# Minibinder substitutions against a Mytilus GIY-YIG domain-containing protein

The starting design was a 64-residue minibinder that laid its second and third helices across a patch of helices and loops on a GIY-YIG domain-containing protein from Mytilus. Every verdict on binding here came from a prediction, as did every structure, and nothing was measured.

Target sequence: MKITDMSDCCFYCERNINKCKKKIKVWKELQSKKYSAARLRTDRTVPKSHGIYCIRTVDGEVLYIGYSNSNVRKRLLAHCMGYDKQAIGKYLKGKDLSGFLLSWVVERKAECLEEQFIEFAKQQQGVRPKFNMKRGRSCRTTEE

Starting binder sequence: QSMEELIAEFLALRRSKRESGEMSPELAEHWAFVMEMFGLDEGENGEYDEQDKENLANVIEMFQ

Here is the predicted structure of the unmutated complex.
């Protein structure tokens, strides 16, 4: 099932239609960017900003969804260069980065989108992103 | 180990490799990325979390 239907999003938005619309808009923006991971070493397009990010194969498989409250560029560098010991970093260490695409959206409270976007990727491609092994962060509404 | 101690260790490692002539163009590029990533070349007063400490420790180990 595609993540273009308001009803699919409302589970995570807890009956707030404007939050649903915003989450879907951010997800579509994330999906639309196709920045070659190989360029991370040659330019500064990926910002030192808070946000949510996605690592994909050039064939379109979402491998990992993550966030940073302060510096998406730092997180993506650590993953792509293999400087961290997370599974995605261990996997990307030494790889030809031209085989991978990055995307990001500058968004406050990006940690609140993590599990939602992992679930969106799962629904889109049929399986969870290979390197999102733990349940992602979410911010359940305080509305009861 | 504190983040300040890890930074000092990294900078000492970088200096040692440069002085010994073991600084390939590829290694120099990695070091520039590490300097940028942790704000070491700009005198950044950033806060570092536990992940930053783990990553810097791993970088030091990688380039021994």
């Amino acid at each position: 099932m595609k993540i273009t239907d308001m009803s699919d999003c409302c589970f995570y938005c807890e009956r707030n239609i404007n939050k649903c619309k915003k989450k879907i808009k951010v997800w579509k923006e994330l999906q639309s960017k196709k920045y070659s991971a190989a360029r991370l070493r040659t330019d500064r397009t990926v910002p030192k900003s808070h946000g949510i990010y996605c690592i994909r194969t050039v064939d379109g498989e979402v491998l990992y969804i993550g966030y940073s409250n302060s510096n998406v560029r730092k997180r993506l560098l650590a993953h792509c260069m293999g400087y961290d010991k997370q599974a995605i970093g261990k996997y990307l260490k030494g790889k030809d980065l031209s085989g991978f695409l990055l995307s990001w959206v500058v968004e406050r409270k990006a940690e609140c989108l993590e599990e939602q976007f992992i679930e969106f990727a799962k629904q889109q491609q049929g399986v969870r992103p290979k390197f999102n092994m733990k349940r992602g962060r979410s911010c359940r509404t305080t509305e009861e | 180990q504190s983040m300040e101690e890890l930074i000092a260790e990294f900078l000492a490692l970088r200096r040692s490799k440069r002085e010994s002539g073991e600084m390939s163009p590829e290694l120099a590029e990695h070091w520039a990325f590490v300097m940028e990533m942790f704000g070491l070349d700009e005198g950044e007063n950033g806060e570092y979390d536990e992940q930053d400490k783990e990553n810097l420790a791993n970088v030091i180990e990688m380039f021994q």

Binder residues H30, V34, M37, V59 and M62 gathered around Y83, in a target loop, while binder N58 hydrogen-bonded to its backbone. Nearby, binder F33 rested against target R41, L77 and M81. The binder's acidic E29, E36, D52 and E61 formed salt bridges with target arginines and lysines.

Each round made substitutions in the current lead, the best binder up to that point, and was judged against it.

## The Y83 loop and its charged surroundings

Round 1 combined D49H, in a binder loop, with D52F in helix 3. D49 had only grazed target R75, whereas D52 had formed a salt bridge with target K74. The pair was expected to reduce affinity sharply. The variant could not be placed reliably on the target. Removing negative charge beside a basic surface was a plausible cause, though neither substitution was tested alone.

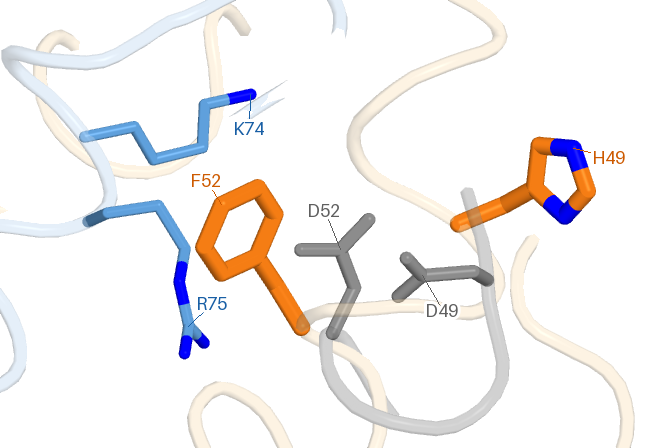
D52F and D49H near target K74 and R75, with old side chains in gray, new ones in orange and target residues in blue. In every panel, a dashed line is a polar contact in that particular model; a bond that most other predictions lack is treated as absent in the text.

Round 2 made H30F in helix 2, where the histidine had both leaned on target Y83 and hydrogen-bonded to it. The predicted effect was strongly negative, and no dependable binding mode emerged. Phenylalanine offers a ring but no hydrogen-bonding group, which suggested that the histidine's polar character mattered.

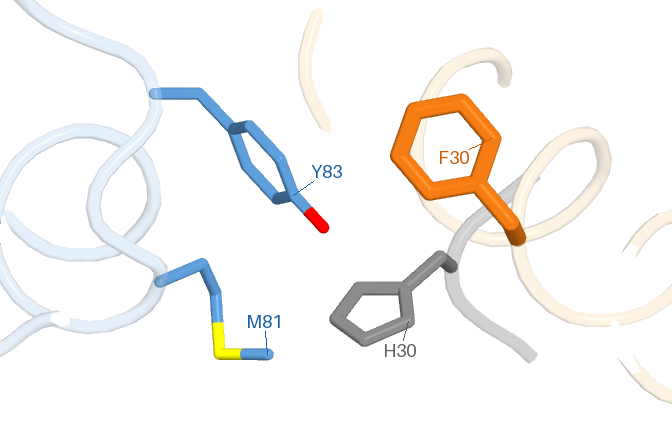
H30F beside target M81 and Y83.

Round 3 paired F33Y in helix 2 with E61T in helix 3. F33 had lain against target R41, L77 and M81, and E61 had made a salt bridge with target K85. Together they were expected to hurt, and the binder's position became uncertain. A hydroxyl at a largely nonpolar contact, the loss of a charge pair, or both could have been responsible.

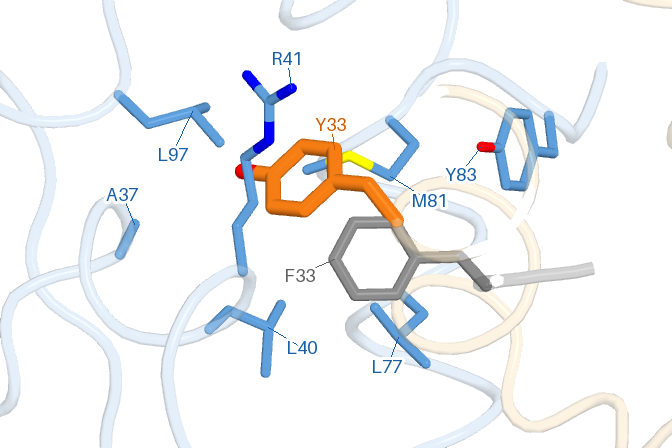
F33Y, with the variant laid onto the earlier design's pose, among target residues including R41, L77, M81 and Y83.

Round 4 introduced E29D in helix 2 and N58M in helix 3. E29 had paired with target R41, while N58 had hydrogen-bonded to the backbone of target Y83 and touched target K85. Predicted affinity fell steeply, with no trustworthy model of the complex. Aspartate has a shorter reach and methionine lacks the amide, so either interaction may have suffered.

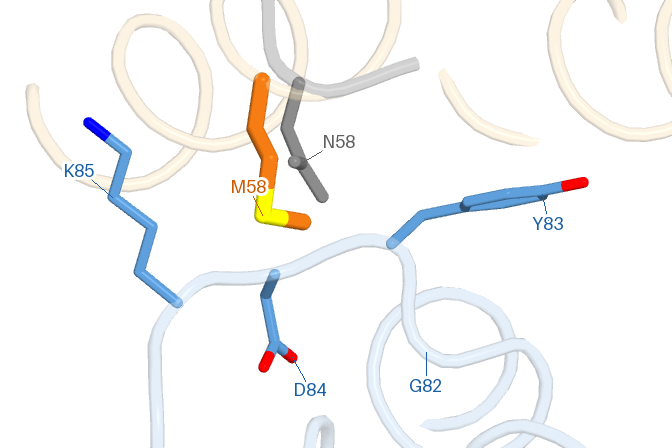
N58M beside target G82, Y83, D84 and K85.

Round 5 tested M37Q in helix 2, at a methionine nestled among target K74, A78 and Y83. This was expected to hurt badly. The docking was too uncertain to interpret, but since glutamine is similar in length, its polarity was the likelier problem.

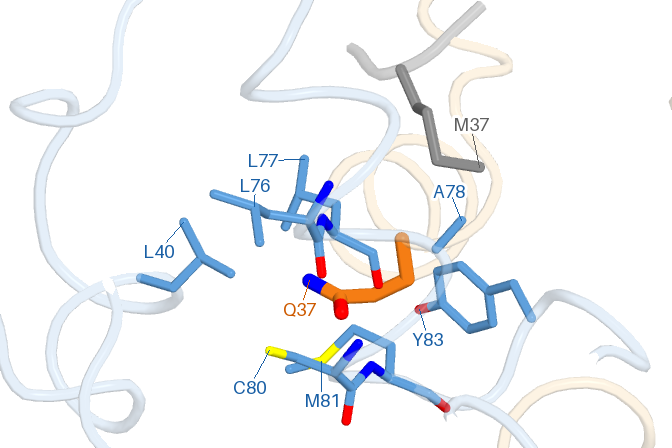
M37Q, with the variant laid onto the earlier design's pose, near target residues including L77, A78, M81 and Y83.

In round 6, V34W replaced a helix 2 valine that had sat against target Y83. A large loss of affinity was predicted, and the binder found no convincing placement. Tryptophan was probably too bulky for a space shared with the other side chains around the tyrosine.

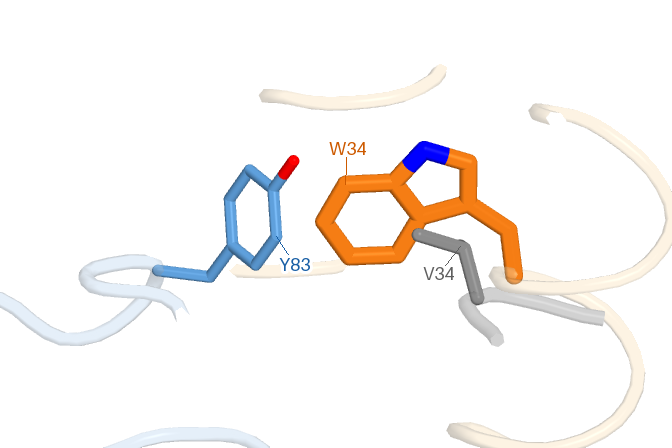
V34W next to target Y83.

Round 7 combined G46M, at a loop position with no lasting target contact, and V59I, at a helix 3 valine touching target Y83. The pair was expected to enhance affinity greatly, and both were carried forward in the current lead. I59 still met the tyrosine, M46 brushed target N71 and K74, and binder M37 now also reached target L77. The slightly larger isoleucine may have fitted more snugly, but its contribution could not be separated from that of M46.

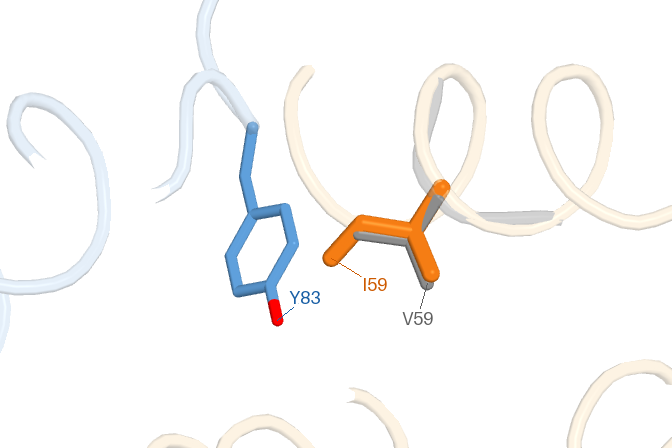
V59I next to target Y83.

## Polar contacts along helices 2 and 3

Round 8 brought together A32D and N58Y. A32, in helix 2, had made no consistent contact with the target, while N58 had held the backbone of target Y83 and touched target K85. The predicted effect was negative. D32 stayed out of the interface, and Y58 lay along target Y83, D84 and K85 without the hydrogen bond. Binder E47 gained a contact with target K74, as did binder D49 and Q51 with target R75, but binder H30 no longer rested on Y83. The gains apparently did not cover the losses.

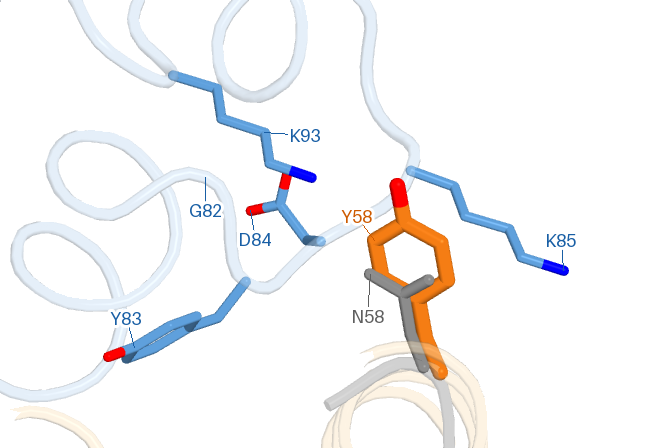
N58Y with target G82, Y83, D84, K85 and K93.

Round 9 changed the same backbone-binding asparagine alone, as N58H. This was expected to reduce affinity. H58 touched target Y83, D84 and K85 but made no backbone hydrogen bond, and close contact was lost between binder H30 and target Y83 and between binder F33 and target L77. In line with the methionine and tyrosine variants, the small amide seemed to suit this loop better than a larger side chain.

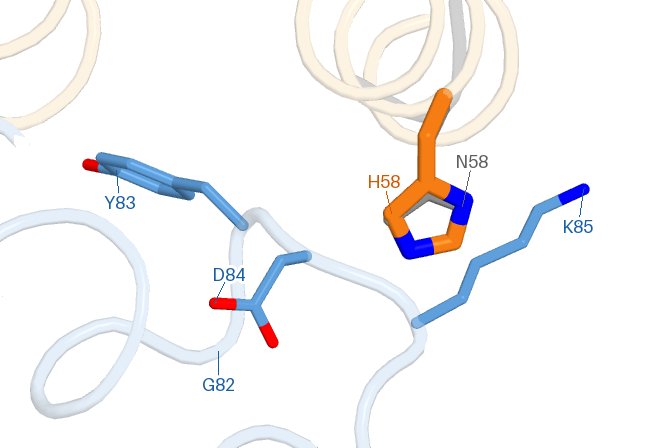
N58H with target G82, Y83, D84 and K85.

Round 10 made H30D and N55I. H30 had engaged target Y83 through packing and hydrogen bonds, and N55, in helix 3, had rested on target D84. The combination was expected to hurt severely. D30 formed a salt bridge with target R41 instead, and I55 met target R75 and A78. Despite some added helix 3 contacts, binder F33 lost target M81 and binder E36 lost its salt bridge to target R73. Given the H30F result, removing the histidine was a likely contributor.

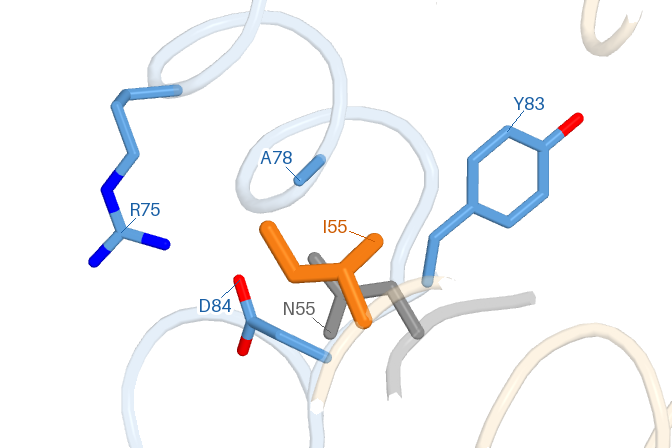
N55I among target R75, A78, Y83 and D84.

Round 11 neutralized two acids with E29Q and D52S. In the current lead, E29 had lain against target R41 and D52 had formed a salt bridge with target K74. The predicted effect was heavily negative, leaving no credible bound arrangement. Weaker attraction to the basic surface was a reasonable explanation, although each position's share was unknown.

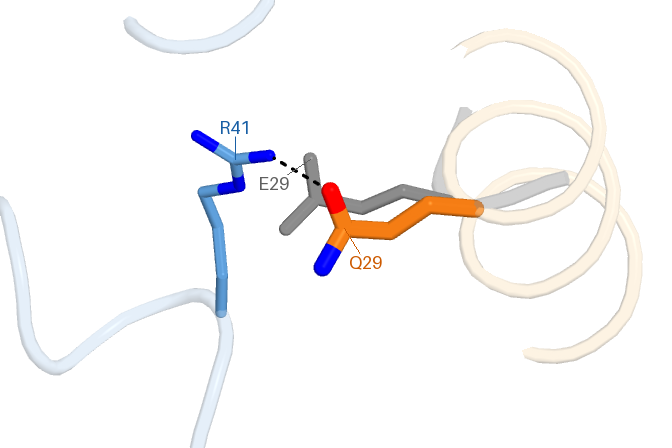
E29Q beside target R41.

## The patch around target R41, L77 and M81

Round 12 paired F33D with F63Y. F33 had covered target R41, L77 and M81, while F63, in helix 3, had touched target Y83. Affinity was expected to drop a long way. D33 made a salt bridge with R41 and a hydrogen bond with Y83 but left L77 and M81. Y63 had no stable target contact, and binder H30 stopped resting on Y83. The new polar bonds appeared to be a poor trade for the lost packing.

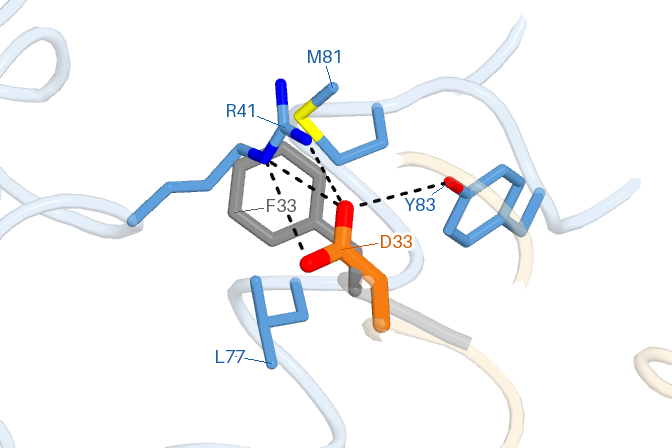
F33D among target R41, L77, M81 and Y83.

Round 13 tried F33I alone, replacing the same ring against target R41, L77 and M81. The predicted effect was positive, and I33 joined M46 and I59 in the current lead. It touched target R41, M81 and Y83, while binder D52 added close packing to its salt bridge with target K74. Read alongside the tyrosine and aspartate variants, this suggested that the site preferred a nonpolar side chain and did not need a ring.

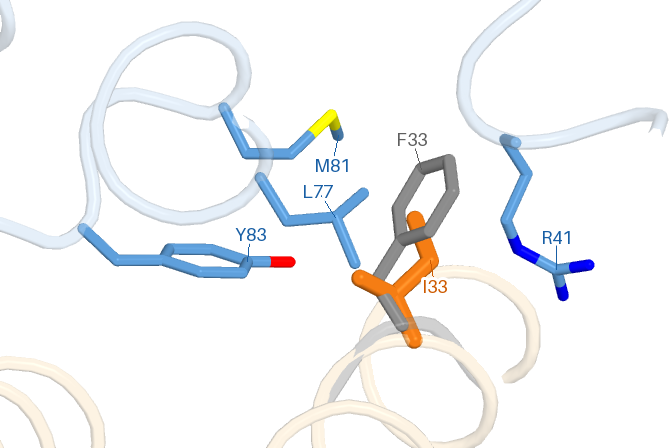
F33I among target R41, L77, M81 and Y83.

## The target helix around K74 and A78

Round 14 introduced D52K and N55V, at residues that had contacted target K74 and D84 respectively. These were expected to reduce affinity drastically, and the complex could not be modelled with any certainty. Placing a lysine opposite K74 probably turned attraction into repulsion, though the valine may have added to the cost.

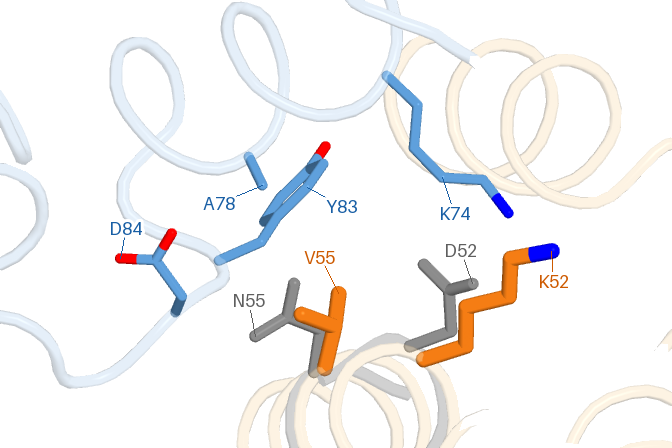
N55V and D52K near target K74, A78, Y83 and D84.

Round 15 changed neighbors in helix 2 with E36V and M37F. E36 had made a salt bridge with target R73, and M37 had fitted among target K74, L77, A78 and Y83. A large negative effect was predicted, with no reliable picture of the contacts. Valine could not keep the charge pair, and a rigid ring may have fitted poorly where the flexible methionine had been.

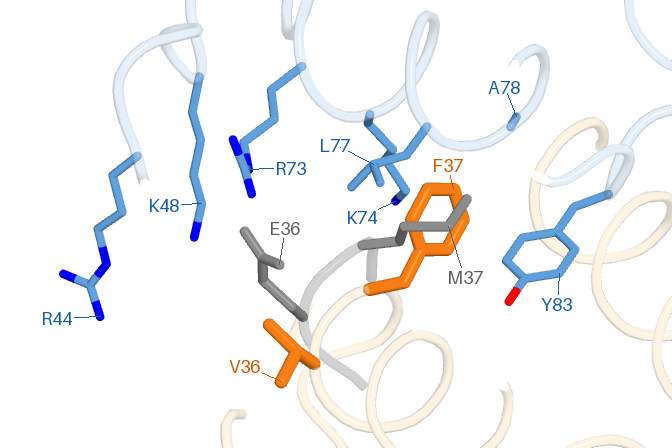
M37F and E36V with target residues including R44, R73, K74, L77, A78 and Y83.

Round 16 made Q51T and N55Y in helix 3. Q51 had only skimmed target D84 and Q86, and N55 had leaned on D84. Predicted affinity was essentially unchanged, and neither substitution was kept. T51 grazed target R75, while Y55 hydrogen-bonded to R75 and lay against it, A78 and D84. Binder I33 also gained target L77, and binder E61 paired with target K85. Position 55 evidently had room for a ring, but the added contacts brought no net predicted benefit.

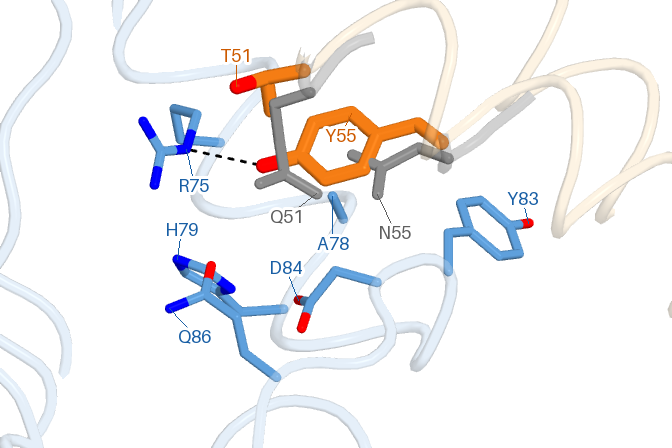
N55Y and Q51T with target R75, A78, H79, Y83, D84 and Q86.

## Helix 2 beside the contact surface

Round 17 tested F38Y, at a position without persistent target contact. It was expected neither to help nor to hurt appreciably, so the current lead stayed as it was. Y38 also remained off the interface, which may explain why the hydroxyl was tolerated. Elsewhere, binder I33 picked up target L77 and binder H30 lost its packing against target Y83.

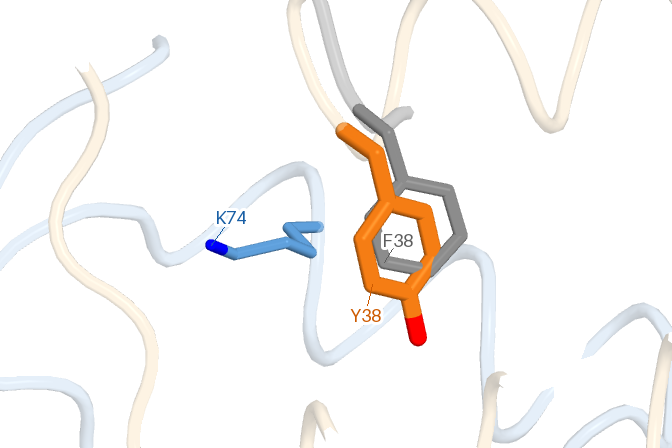
F38Y with target K74.

Round 18 made W31F, at a tryptophan that had likewise made no regular contact with the target. This was expected to enhance affinity, and the variant became the current lead. F31 did not engage the target either, so the contacts did not explain the result.

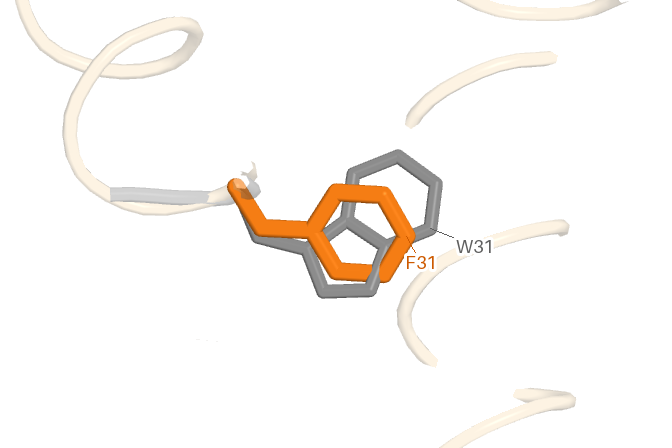
W31F, with no target residue close enough to be drawn.

## The whole interface

The best design overall came from round 18 and carried W31F, F33I, G46M and V59I. Its interface was modelled confidently, and it was expected to bind far better than the starting design.

Final binder sequence: QSMEELIAEFLALRRSKRESGEMSPELAEHFAIVMEMFGLDEGENMEYDEQDKENLANIIEMFQ

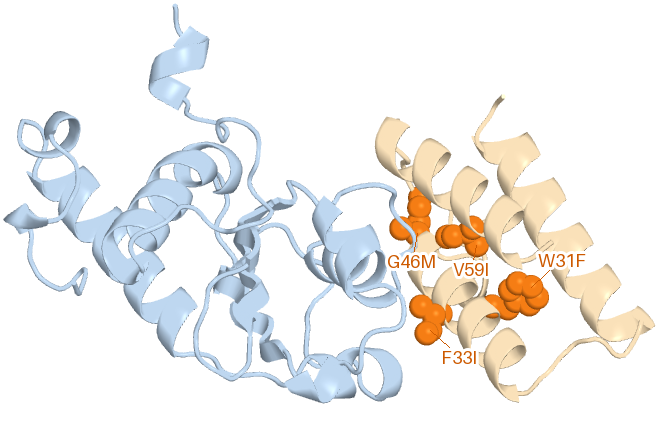
The final complex, with the target in pale blue, the binder in pale orange and side chains that differ from the start as orange spheres.

The predictions favored a binder that enclosed target Y83 with nonpolar side chains of suitable size: a small V34, a flexible M37, and I59, M62 and F63. I59 was favored together with M46 in the loop. They also favored H30 and N58 as hydrogen-bond partners for that tyrosine and its backbone, and a compact, nonpolar I33 against target R41 and M81. Away from the contacts, phenylalanine was preferred to tryptophan at binder position 31.

Around this center, the favored design kept acids opposite the target's bases, with binder E29 facing R41, E36 facing R44 and R73, and D52 facing K74, although these were only ever changed in pairs of substitutions. The predictions argued against removing or reversing those charges, putting polar groups at binder positions 33 or 37, crowding position 34, or giving up the hydrogen bonds of H30 and N58 for larger side chains.